# Minibinder design against a Prevotellaceae DUF3791 protein

The target is a DUF3791 domain-containing protein from Prevotellaceae; the sequence used may be a single domain of it. The site is mostly helical, with nonpolar side chains set among polar and charged ones. All structures and binding effects here are inferred by computation, not observed.

Target sequence: MDKIRYINMCITQFGKAFGMPSDMSFNYLKEHKALDFIDECYAAEHLLSLDDAIHDMLIISRRNGGTI

Starting binder, 93 residues: SKEDRKKLRKILKEEYKDIPNEKVRRKLVRVAVKGFLEMIKYFDFDIEDFLANAPVPAANYLDDYLPYLEAEEEDEDEEEEEEEEEEEEEEEA

In silico complex, binder last:
């Protein structure tokens, strides 16, 4: 899967899981370093299930000040 | 950049042209352009590569945003209606 399509899917599906539109999801993940994580760990993360990737992004966000 | 913004806007206006509600269509284009530019900048994506993949992200934005846009008030739509006079400054400069 193309990295662009994967990252967009992660952002969109994270938003769906937690009830926010994609722009809010992007800003939330960016503010709490989850986008840095998914970008840097793309090689491993894109091989996981989407649910696992979303969970990882949630964990990283919470470690970095995220409230959800 | 501003050049990238214009390219994205044109492509996204084409992708969303079949949306019947003009308010929803304009809002979606605005939101998607902003979001895609931020993604391109943040991840340092190649703009041409992103544009080649734009139909998939555009469809995902539509699925995400449609419920929110339909639920929103119409208070913010009046600021977008002057957008069509853009043809006046196209290439003269």
């Amino acid at each position: 899967m193309d990295k662009i399509r994967y990252i967009n899917m992660c952002i969109t599906q994270f938003g769906k899981a937690f009830g926010m539109p994609s722009d809010m999801s992007f800003n939330y993940l960016k503010e709490h370093k989850a986008l840095d994580f998914i970008d840097e760990c793309y090689a491993a993360e894109h091989l996981l299930s989407l649910d696992d990737a979303i969970h990882d992004m949630l964990i990283i966000s919470r470690r970095n000040g995220g409230t959800i | 950049s501003k050049e990238d913004r214009k390219k994205l806007r044109k492509i996204l206006k084409e992708e969303y042209k079949d949306i019947p509600n003009e308010k929803v269509r304009r809002k979606l284009v605005r939101v998607a352009v902003k979001g895609f530019l931020e993604m391109i900048k943040y991840f340092d994506f190649d703009i041409e590569d992103f544009l080649a993949n734009a139909p998939v992200p555009a469809a995902n934005y539509l699925d995400d945003y449609l419920p929110y846009l339909e639920a929103e008030e119409e208070d913010e739509d009046e600021e977008e209606e002057e957008e069509e006079e853009e043809e006046e400054e196209e290439e003269e400069a």

Mutations are always in the binder, and target residues are labelled as such. Each variant is made from and compared with the parent, the best design so far.

## 1. F43H and D64S

Phe43 rests against target Ile7, Leu35 and Asp39, while Asp64 touches target Lys16 and hydrogen-bonds to target Ser22. The predicted effect of F43H with D64S is a large reduction in binding. No reliable complex emerges, and the starting design remains the parent. Histidine may be too polar for Phe43's largely hydrophobic surroundings, though D64S could also contribute.

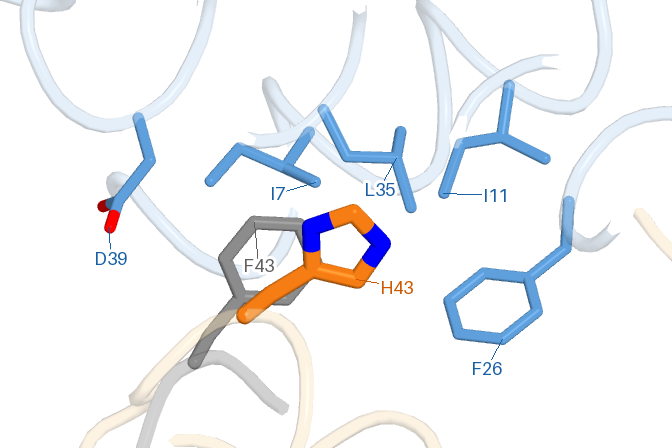
F43H overlaid on the parent's pose near target Ile7, Leu35 and Asp39, with the old side chain gray, the new one orange and target residues blue. Only one of the repeated predictions is pictured each time, with dashes for its possible hydrogen bonds; only those that persist from model to model count as bonds in the text.

## 2. E38I and F50I

Glu38 lies against target Phe26, and Phe50 against target Ile4. The E38I/F50I variant is predicted to bind far less strongly and is dropped. Its placement is uncertain. Isoleucine branches close to the backbone and may fit poorly at either position.

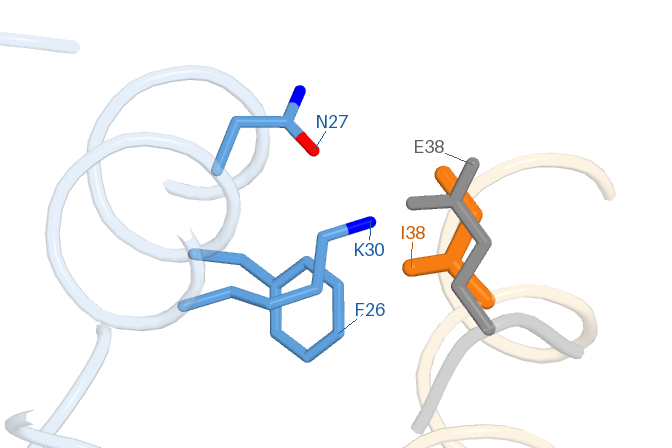
E38I overlaid on the parent's pose near target Phe26, Asn27 and Lys30.

## 3. Y42F, D49L and D63R

Tyr42 contacts target Phe26, Lys30 and Leu35 and hydrogen-bonds to target Asp36. Asp49 touches target Ile4 near the like-charged target Asp2, and Asp63 grazes target Lys16. In the model, Y42F, D49L and D63R together appear to impair binding severely. The rejected variant has no dependable pose. Losing the tyrosine hydroxyl, or bringing arginine near a lysine, may outweigh any relief of repulsion at position 49.

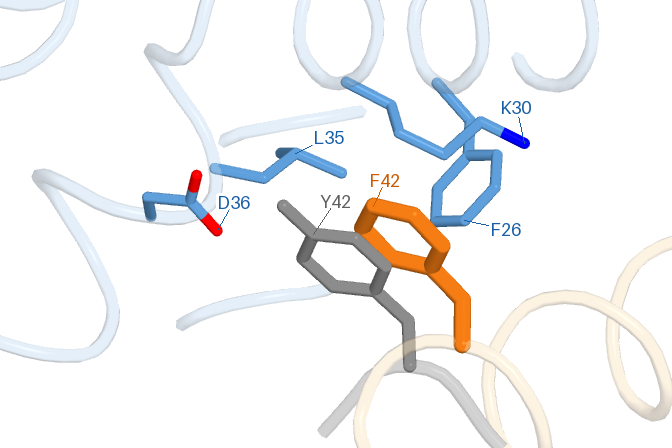
Y42F overlaid on the parent's pose near target Phe26, Lys30, Leu35 and Asp36.

## 4. V31I, F43Y and D49E

Val31 touches target Asp23, Phe43 meets target Ile7 and Leu35, and Asp49 sits near target Asp2. The computed effect of V31I, F43Y and D49E is a steep reduction in binding, so the parent stays. The complex cannot be modelled with confidence. Each mutation is conservative but adds bulk, which may be hard to accommodate.

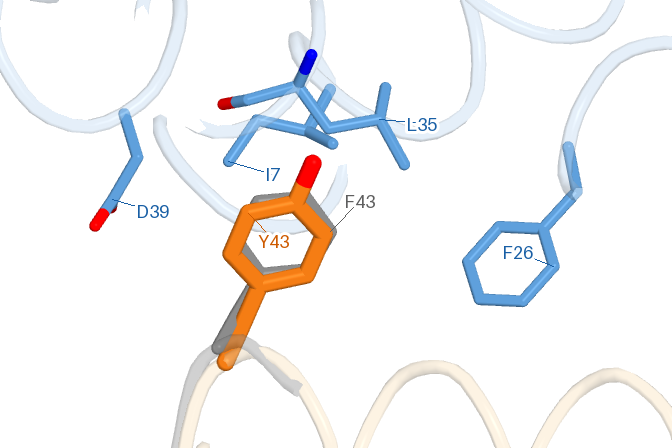
F43Y with target Ile7, Phe26, Leu35 and Asp39.

## 5. Y42N, F45L and D49E

Tyr42 spans target Phe26, Lys30 and Leu35. Phe45, in a loop, covers target Ile4 and Ile7, and Asp49 also touches that Ile4. The Y42N/F45L/D49E variant is expected to bind much less strongly and is discarded. No convincing pose is found, perhaps because removing both rings strips away too much nonpolar contact.

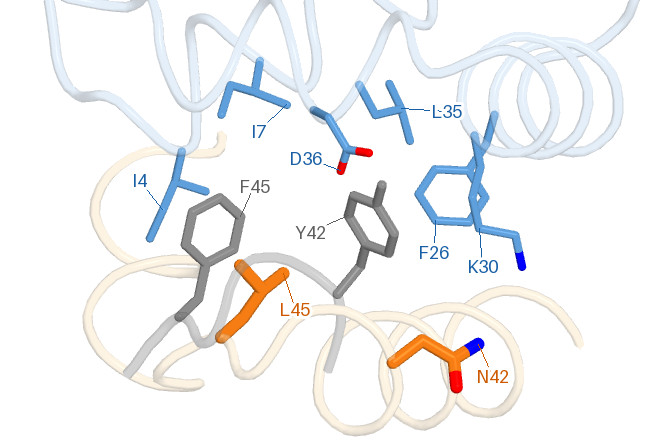
Y42N and F45L overlaid on the parent's pose near target Ile4, Ile7, Phe26 and Asp36.

## 6. E38K and D49N

Glu38 leans on target Phe26, and Asp49 lies close to target Asp2. E38K with D49N appears to impair predicted binding, and neither is kept. The binding mode is unresolved. Asparagine removes a like-charge pairing, but lysine at 38 may be unfavorable on the side bearing target Lys30.

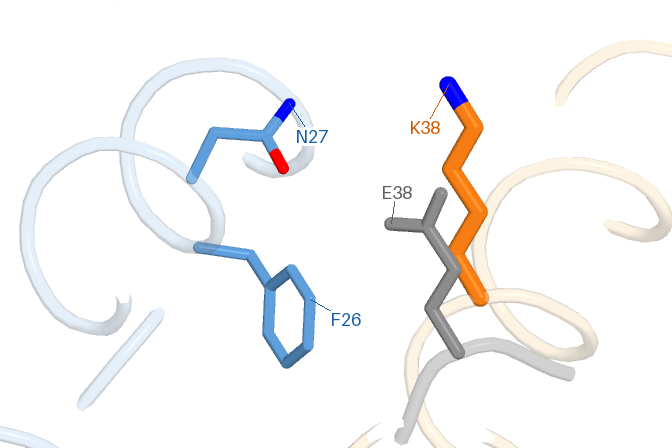
E38K overlaid on the parent's pose near target Phe26 and Asn27.

## 7. N53L and D64Y

Loop residue Asn53 touches target Arg5, and Asp64 hydrogen-bonds to target Ser22. The predicted effect of N53L with D64Y is roughly neutral, leaving the parent in place. Leu53 reaches target Met1, Ile4 and Arg5. Tyr64 keeps contact with target Lys16 but gives up the serine bonds, so added packing may offset lost polar contacts.

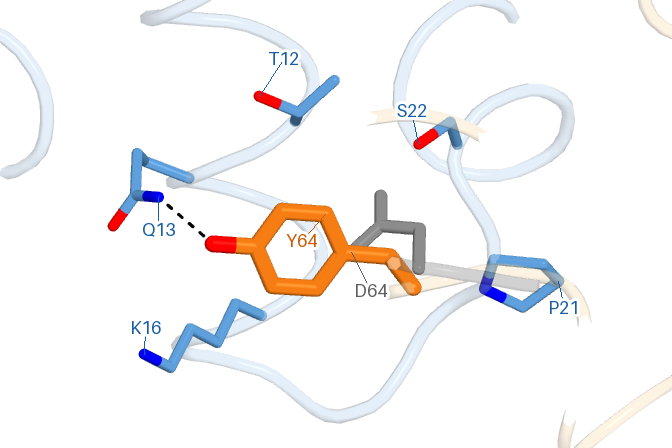
D64Y with target Lys16, Pro21 and Ser22.

## 8. N53S, Y61W and Y68H

Asn53 meets target Arg5, and Tyr61 meets target Ser22. Tyr68 lies against target Met20 and Pro21 and hydrogen-bonds to the backbone of target Gly19. The N53S/Y61W/Y68H variant is predicted to bind more strongly and becomes the parent.

Ser53 hydrogen-bonds to target Asp2. Trp61 contacts target Ser22 and Asp23 and hydrogen-bonds to target Asn8, while His68 retains only target Pro21. Binder Asp49 also no longer crowds target Asp2. The new bonds and reduced repulsion plausibly help, but no mutation can be credited alone.

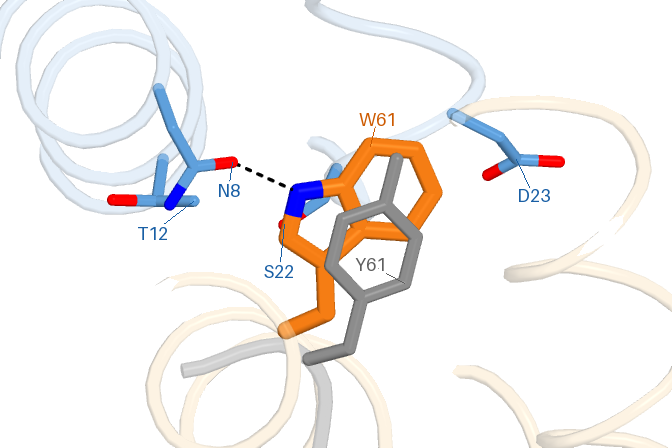
Y61W with target Asn8, Thr12, Ser22 and Asp23.

## 9. E38L, F50S and Y65D

Glu38 contacts target Phe26, Phe50 contacts target Ile4, and Tyr65 lies against target Pro21 and Asp23. E38L, F50S and Y65D appear to weaken modelled binding drastically and are set aside. No trustworthy pose results. Serine gives up hydrophobic cover, and aspartate at 65 may repel target Asp23.

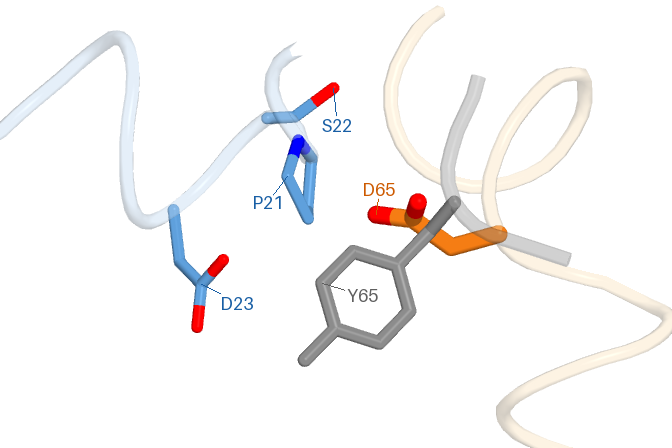
Y65D with target Pro21, Ser22 and Asp23.

## 10. V56Q, W61T and D63Q

Val56 touches target Arg5, Trp61 bridges target Asn8, Ser22 and Asp23, and Asp63 has no lasting target contact. The expected effect of V56Q, W61T and D63Q is a large reduction in binding; none is retained. The binder cannot be placed reliably. Threonine probably cannot match the indole's reach, and position 56 may prefer a nonpolar residue.

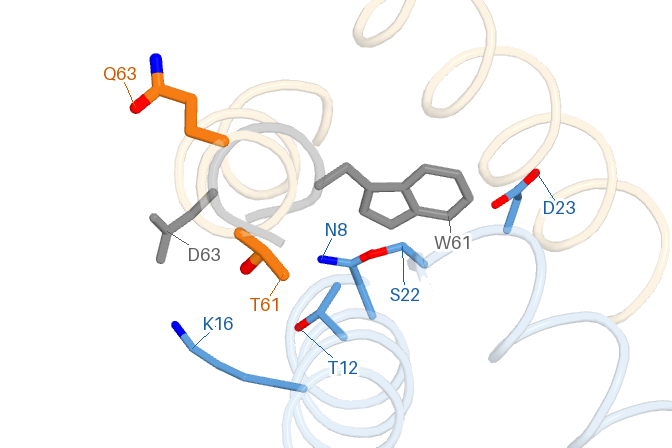
W61T and D63Q overlaid on the parent's pose near target Asn8, Lys16, Ser22 and Asp23.

## 11. F43Y, F45R and D64V

Phe43 and Phe45 share contact with target Ile7, and Asp64 hydrogen-bonds to target Ser22. The F43Y/F45R/D64V variant is computed to bind far less strongly and is rejected. Its pose is uncertain. Arginine brings charge to a hydrophobic patch, a likely penalty, and valine's side chain cannot hydrogen-bond.

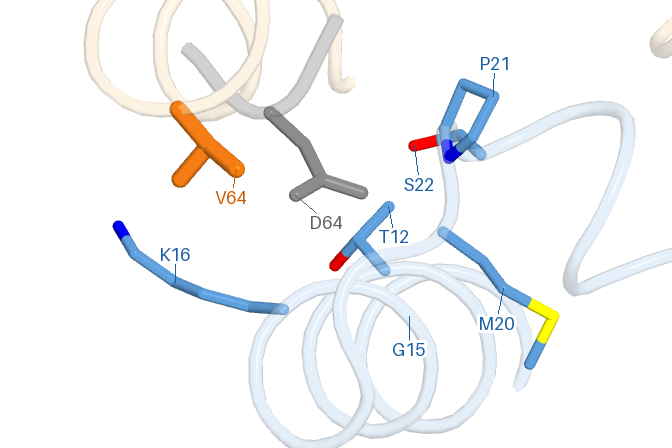
D64V overlaid on the parent's pose near target Lys16, Pro21 and Ser22.

## 12. M39I and A54K

Met39, in the second helix, contacts target Ile11 and Phe26, while loop residue Ala54 has no regular partner. M39I with A54K appears to improve predicted binding, and both are carried forward.

The binder shifts on the target. Ile39 meets target Ile7, Asn8 and Ile11, and Lys54 just brushes target Arg5. Binder Glu15 gains a salt bridge to that arginine, and binder Phe36 settles against target Ile4 and Arg5. Binder Val31, Pro57 and Asn60 lose contacts. The benefit may come from this reseating as a whole.

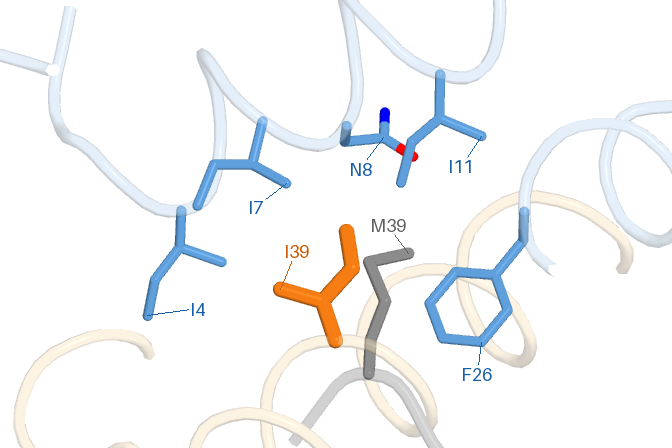
M39I with target Ile7, Asn8, Ile11 and Phe26.

## 13. I11V, E38A and A52S

Binder Ile11 grazes target Arg5, Glu38 rests on target Phe26, and Ala52 makes no consistent target contact. The modelled effect of I11V, E38A and A52S is an improvement in binding, making this the parent.

The mutated positions keep essentially the same contacts. Elsewhere, binder Ser53 touches target Asp2, Val56 reaches target Met1, and Glu72 hydrogen-bonds to target Ser22. Given the results with isoleucine, lysine and leucine, position 38 may favor a small residue, though none was tested alone.

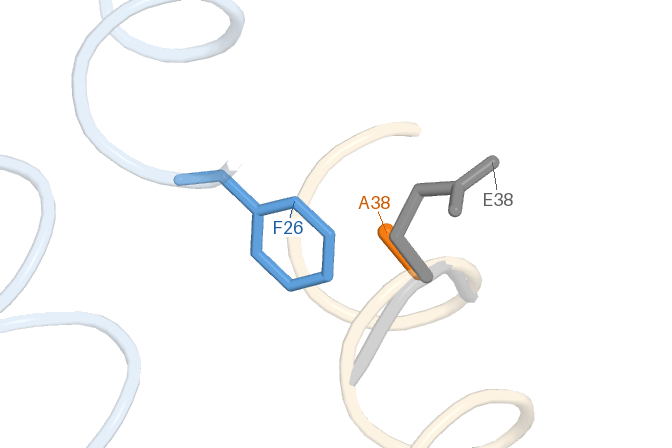
E38A with target Phe26.

## 14. F43Y and V56N

Phe43 still meets target Ile7, Leu35 and Asp39, and Val56 contacts target Met1 and Arg5. The F43Y/V56N variant is predicted to bind much less strongly and is dropped. Tyr43 keeps those contacts and adds a hydrogen bond to the backbone of target Leu35. Asn56, however, only skims target Asp2 and Arg5, and binder Ile40 leaves target Ile4. Lost packing may outweigh the new bond.

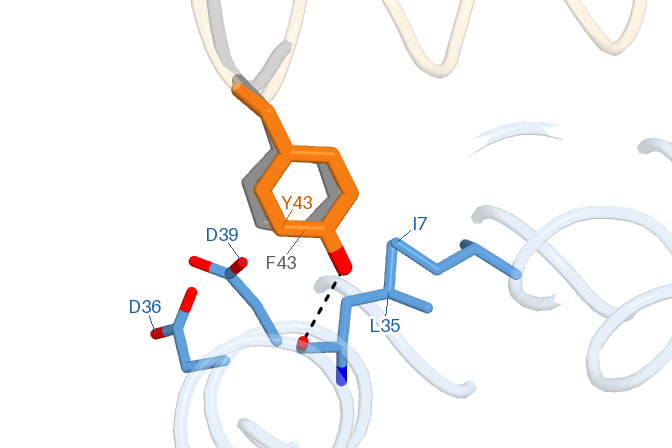
F43Y with target Ile7, Leu35, Asp36 and Asp39.

## 15. Y42F, W61Y and H68I

Tyr42 hydrogen-bonds to target Asp36, and Trp61 now lightly touches target Met9. His68 contacts target Lys16 and hydrogen-bonds to the backbone of target Met20. Y42F, W61Y and H68I appear to impair computed binding, so the parent stands. Phe42 stays against target Phe26, Lys30 and Leu35, Tyr61 remains peripheral, and Ile68 meets target Thr12 and Lys16. Losing the hydrogen bonds at 42 and 68 is a plausible cause.

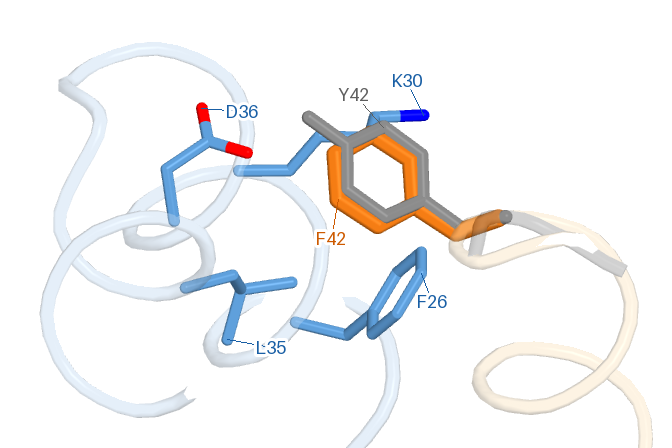
Y42F with target Phe26, Lys30, Leu35 and Asp36.

## 16. E14K and A32Q

Neither Glu14, in the first helix, nor Ala32, in the second, keeps contact with the target. The predicted effect of E14K with A32Q is an improvement in binding, and both are adopted. Gln32 hydrogen-bonds to target Asn8 and Thr12, while Lys14 finds no partner. Glutamine's longer reach to these polar residues is the likelier explanation, although the charge reversal at 14 may contribute.

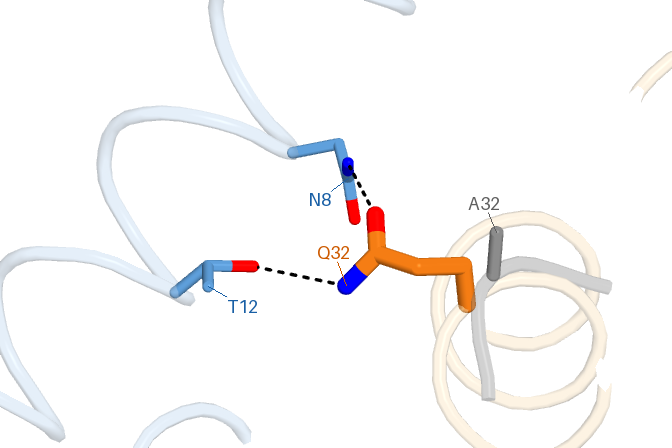
A32Q with target Asn8 and Thr12.

## 17. E73V and E91A

Loop residues Glu73 and Glu91 belong to the binder's acidic tail and have no stable target contacts. The E73V/E91A variant is expected to bind less strongly and is not kept. Neither replacement engages the target, so the contacts do not explain the loss.

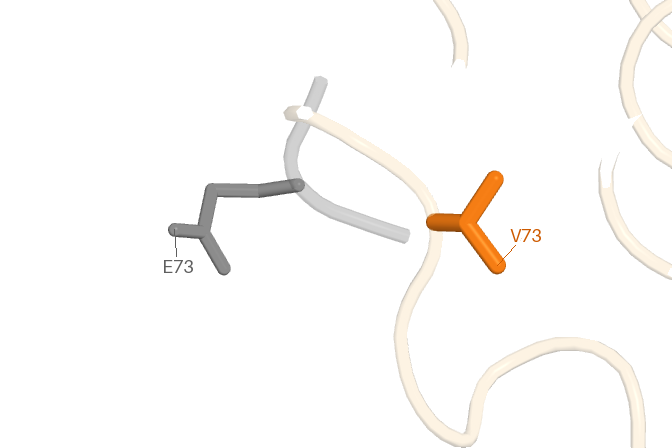
E73V with the parent overlaid on the new pose and no target residue close enough to draw.

## 18. K27R, E73V and E87A

Lys27, Glu73 and Glu87 all lack persistent contact with the target. K27R, E73V and E87A appear to impair modelled binding, and the parent is retained. The replacements find no partners either, yet binder Gln32 loses its hydrogen bond to target Thr12, and Asp64 its bond to target Gln13. This suggests an indirect effect. Both variants containing E73V fare worse, but neither isolates it.

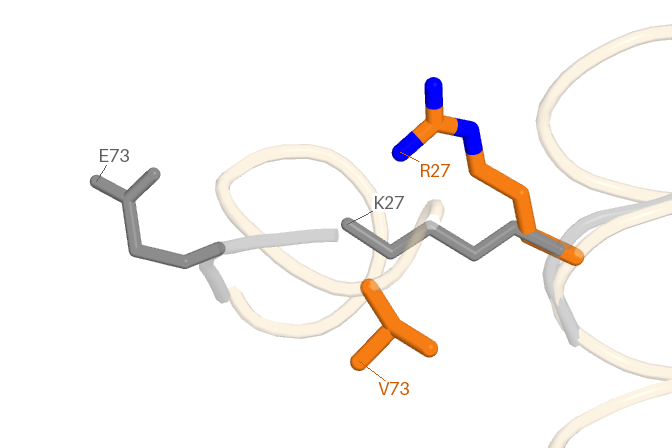
K27R and E73V, with no target residue close enough to draw.

## 19. V56A, D64Q and H68L

Val56 touches target Met1. Asp64 hydrogen-bonds to target Gln13 and forms a salt bridge with target Lys16, which His68 also contacts. The computed effect of V56A, D64Q and H68L is a large reduction in binding, and all are rejected. Ala56 only brushes target Arg5, Gln64 merely touches target Gln13, and Leu68 moves to target Thr12. Releasing target Lys16 and Met1 probably costs the most.

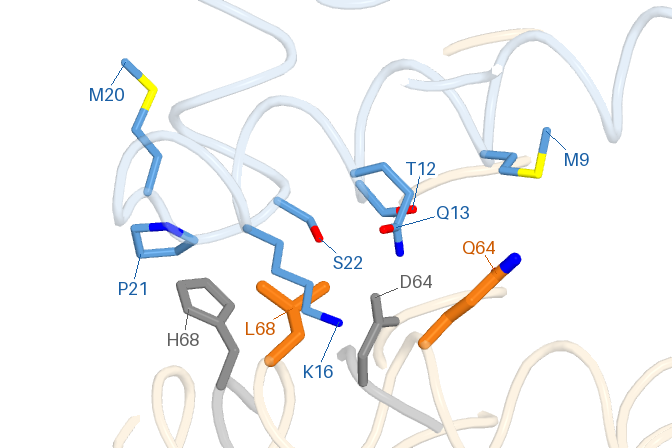
H68L and D64Q with target Thr12, Gln13 and Lys16.

## The final design

Variant 16 is the best overall, with a confidently modelled interface and much stronger predicted binding than the start. It carries I11V, E14K, A32Q, E38A, M39I, A52S, N53S, A54K, Y61W and Y68H.

Final sequence: SKEDRKKLRKVLKKEYKDIPNEKVRRKLVRVQVKGFLAIIKYFDFDIEDFLSSKPVPAANWLDDYLPHLEAEEEDEDEEEEEEEEEEEEEEEA

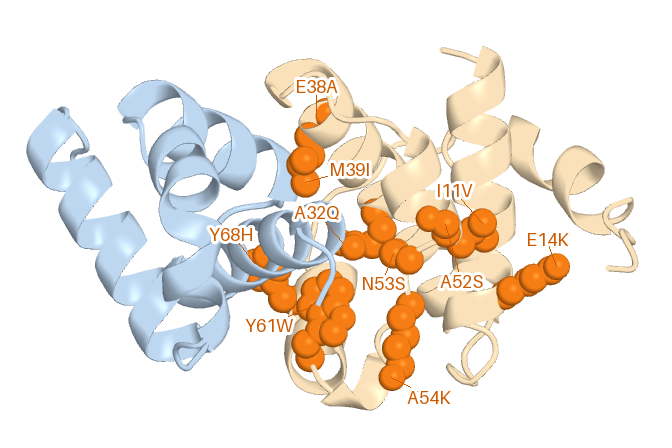
The final complex, with the target pale blue, the binder pale orange and side chains that differ from the start as orange spheres.

## What this target wants

The predictions favor a hydrophobic core over target Ile4, Ile7, Ile11, Phe26 and Leu35. The binder supplies it through aromatic Phe36, Phe43, Phe45 and Phe50, aliphatic Ile39 and Ile40, and a small Ala38. Tyrosine suits position 42, offering both a ring and a hydroxyl for target Asp36.

Around this core, they favor matched polar partners: binder Glu15 and Ser53 for target Arg5, Gln32 for target Asn8 and Thr12, and Asp64 for target Gln13 and Lys16. Binder Val56 covers target Met1, while the rings of Trp61, Tyr65 and His68 line the stretch from target Met9 to Lys16.

The models argue against replacing the aromatics at 42, 43, 45 and 50, even conservatively, or exchanging Val56 for a smaller or polar residue. They also discourage aliphatic residues at 68 and casual removal of the tail's acidic residues. Because every variant combines mutations, these preferences for individual positions remain inferences.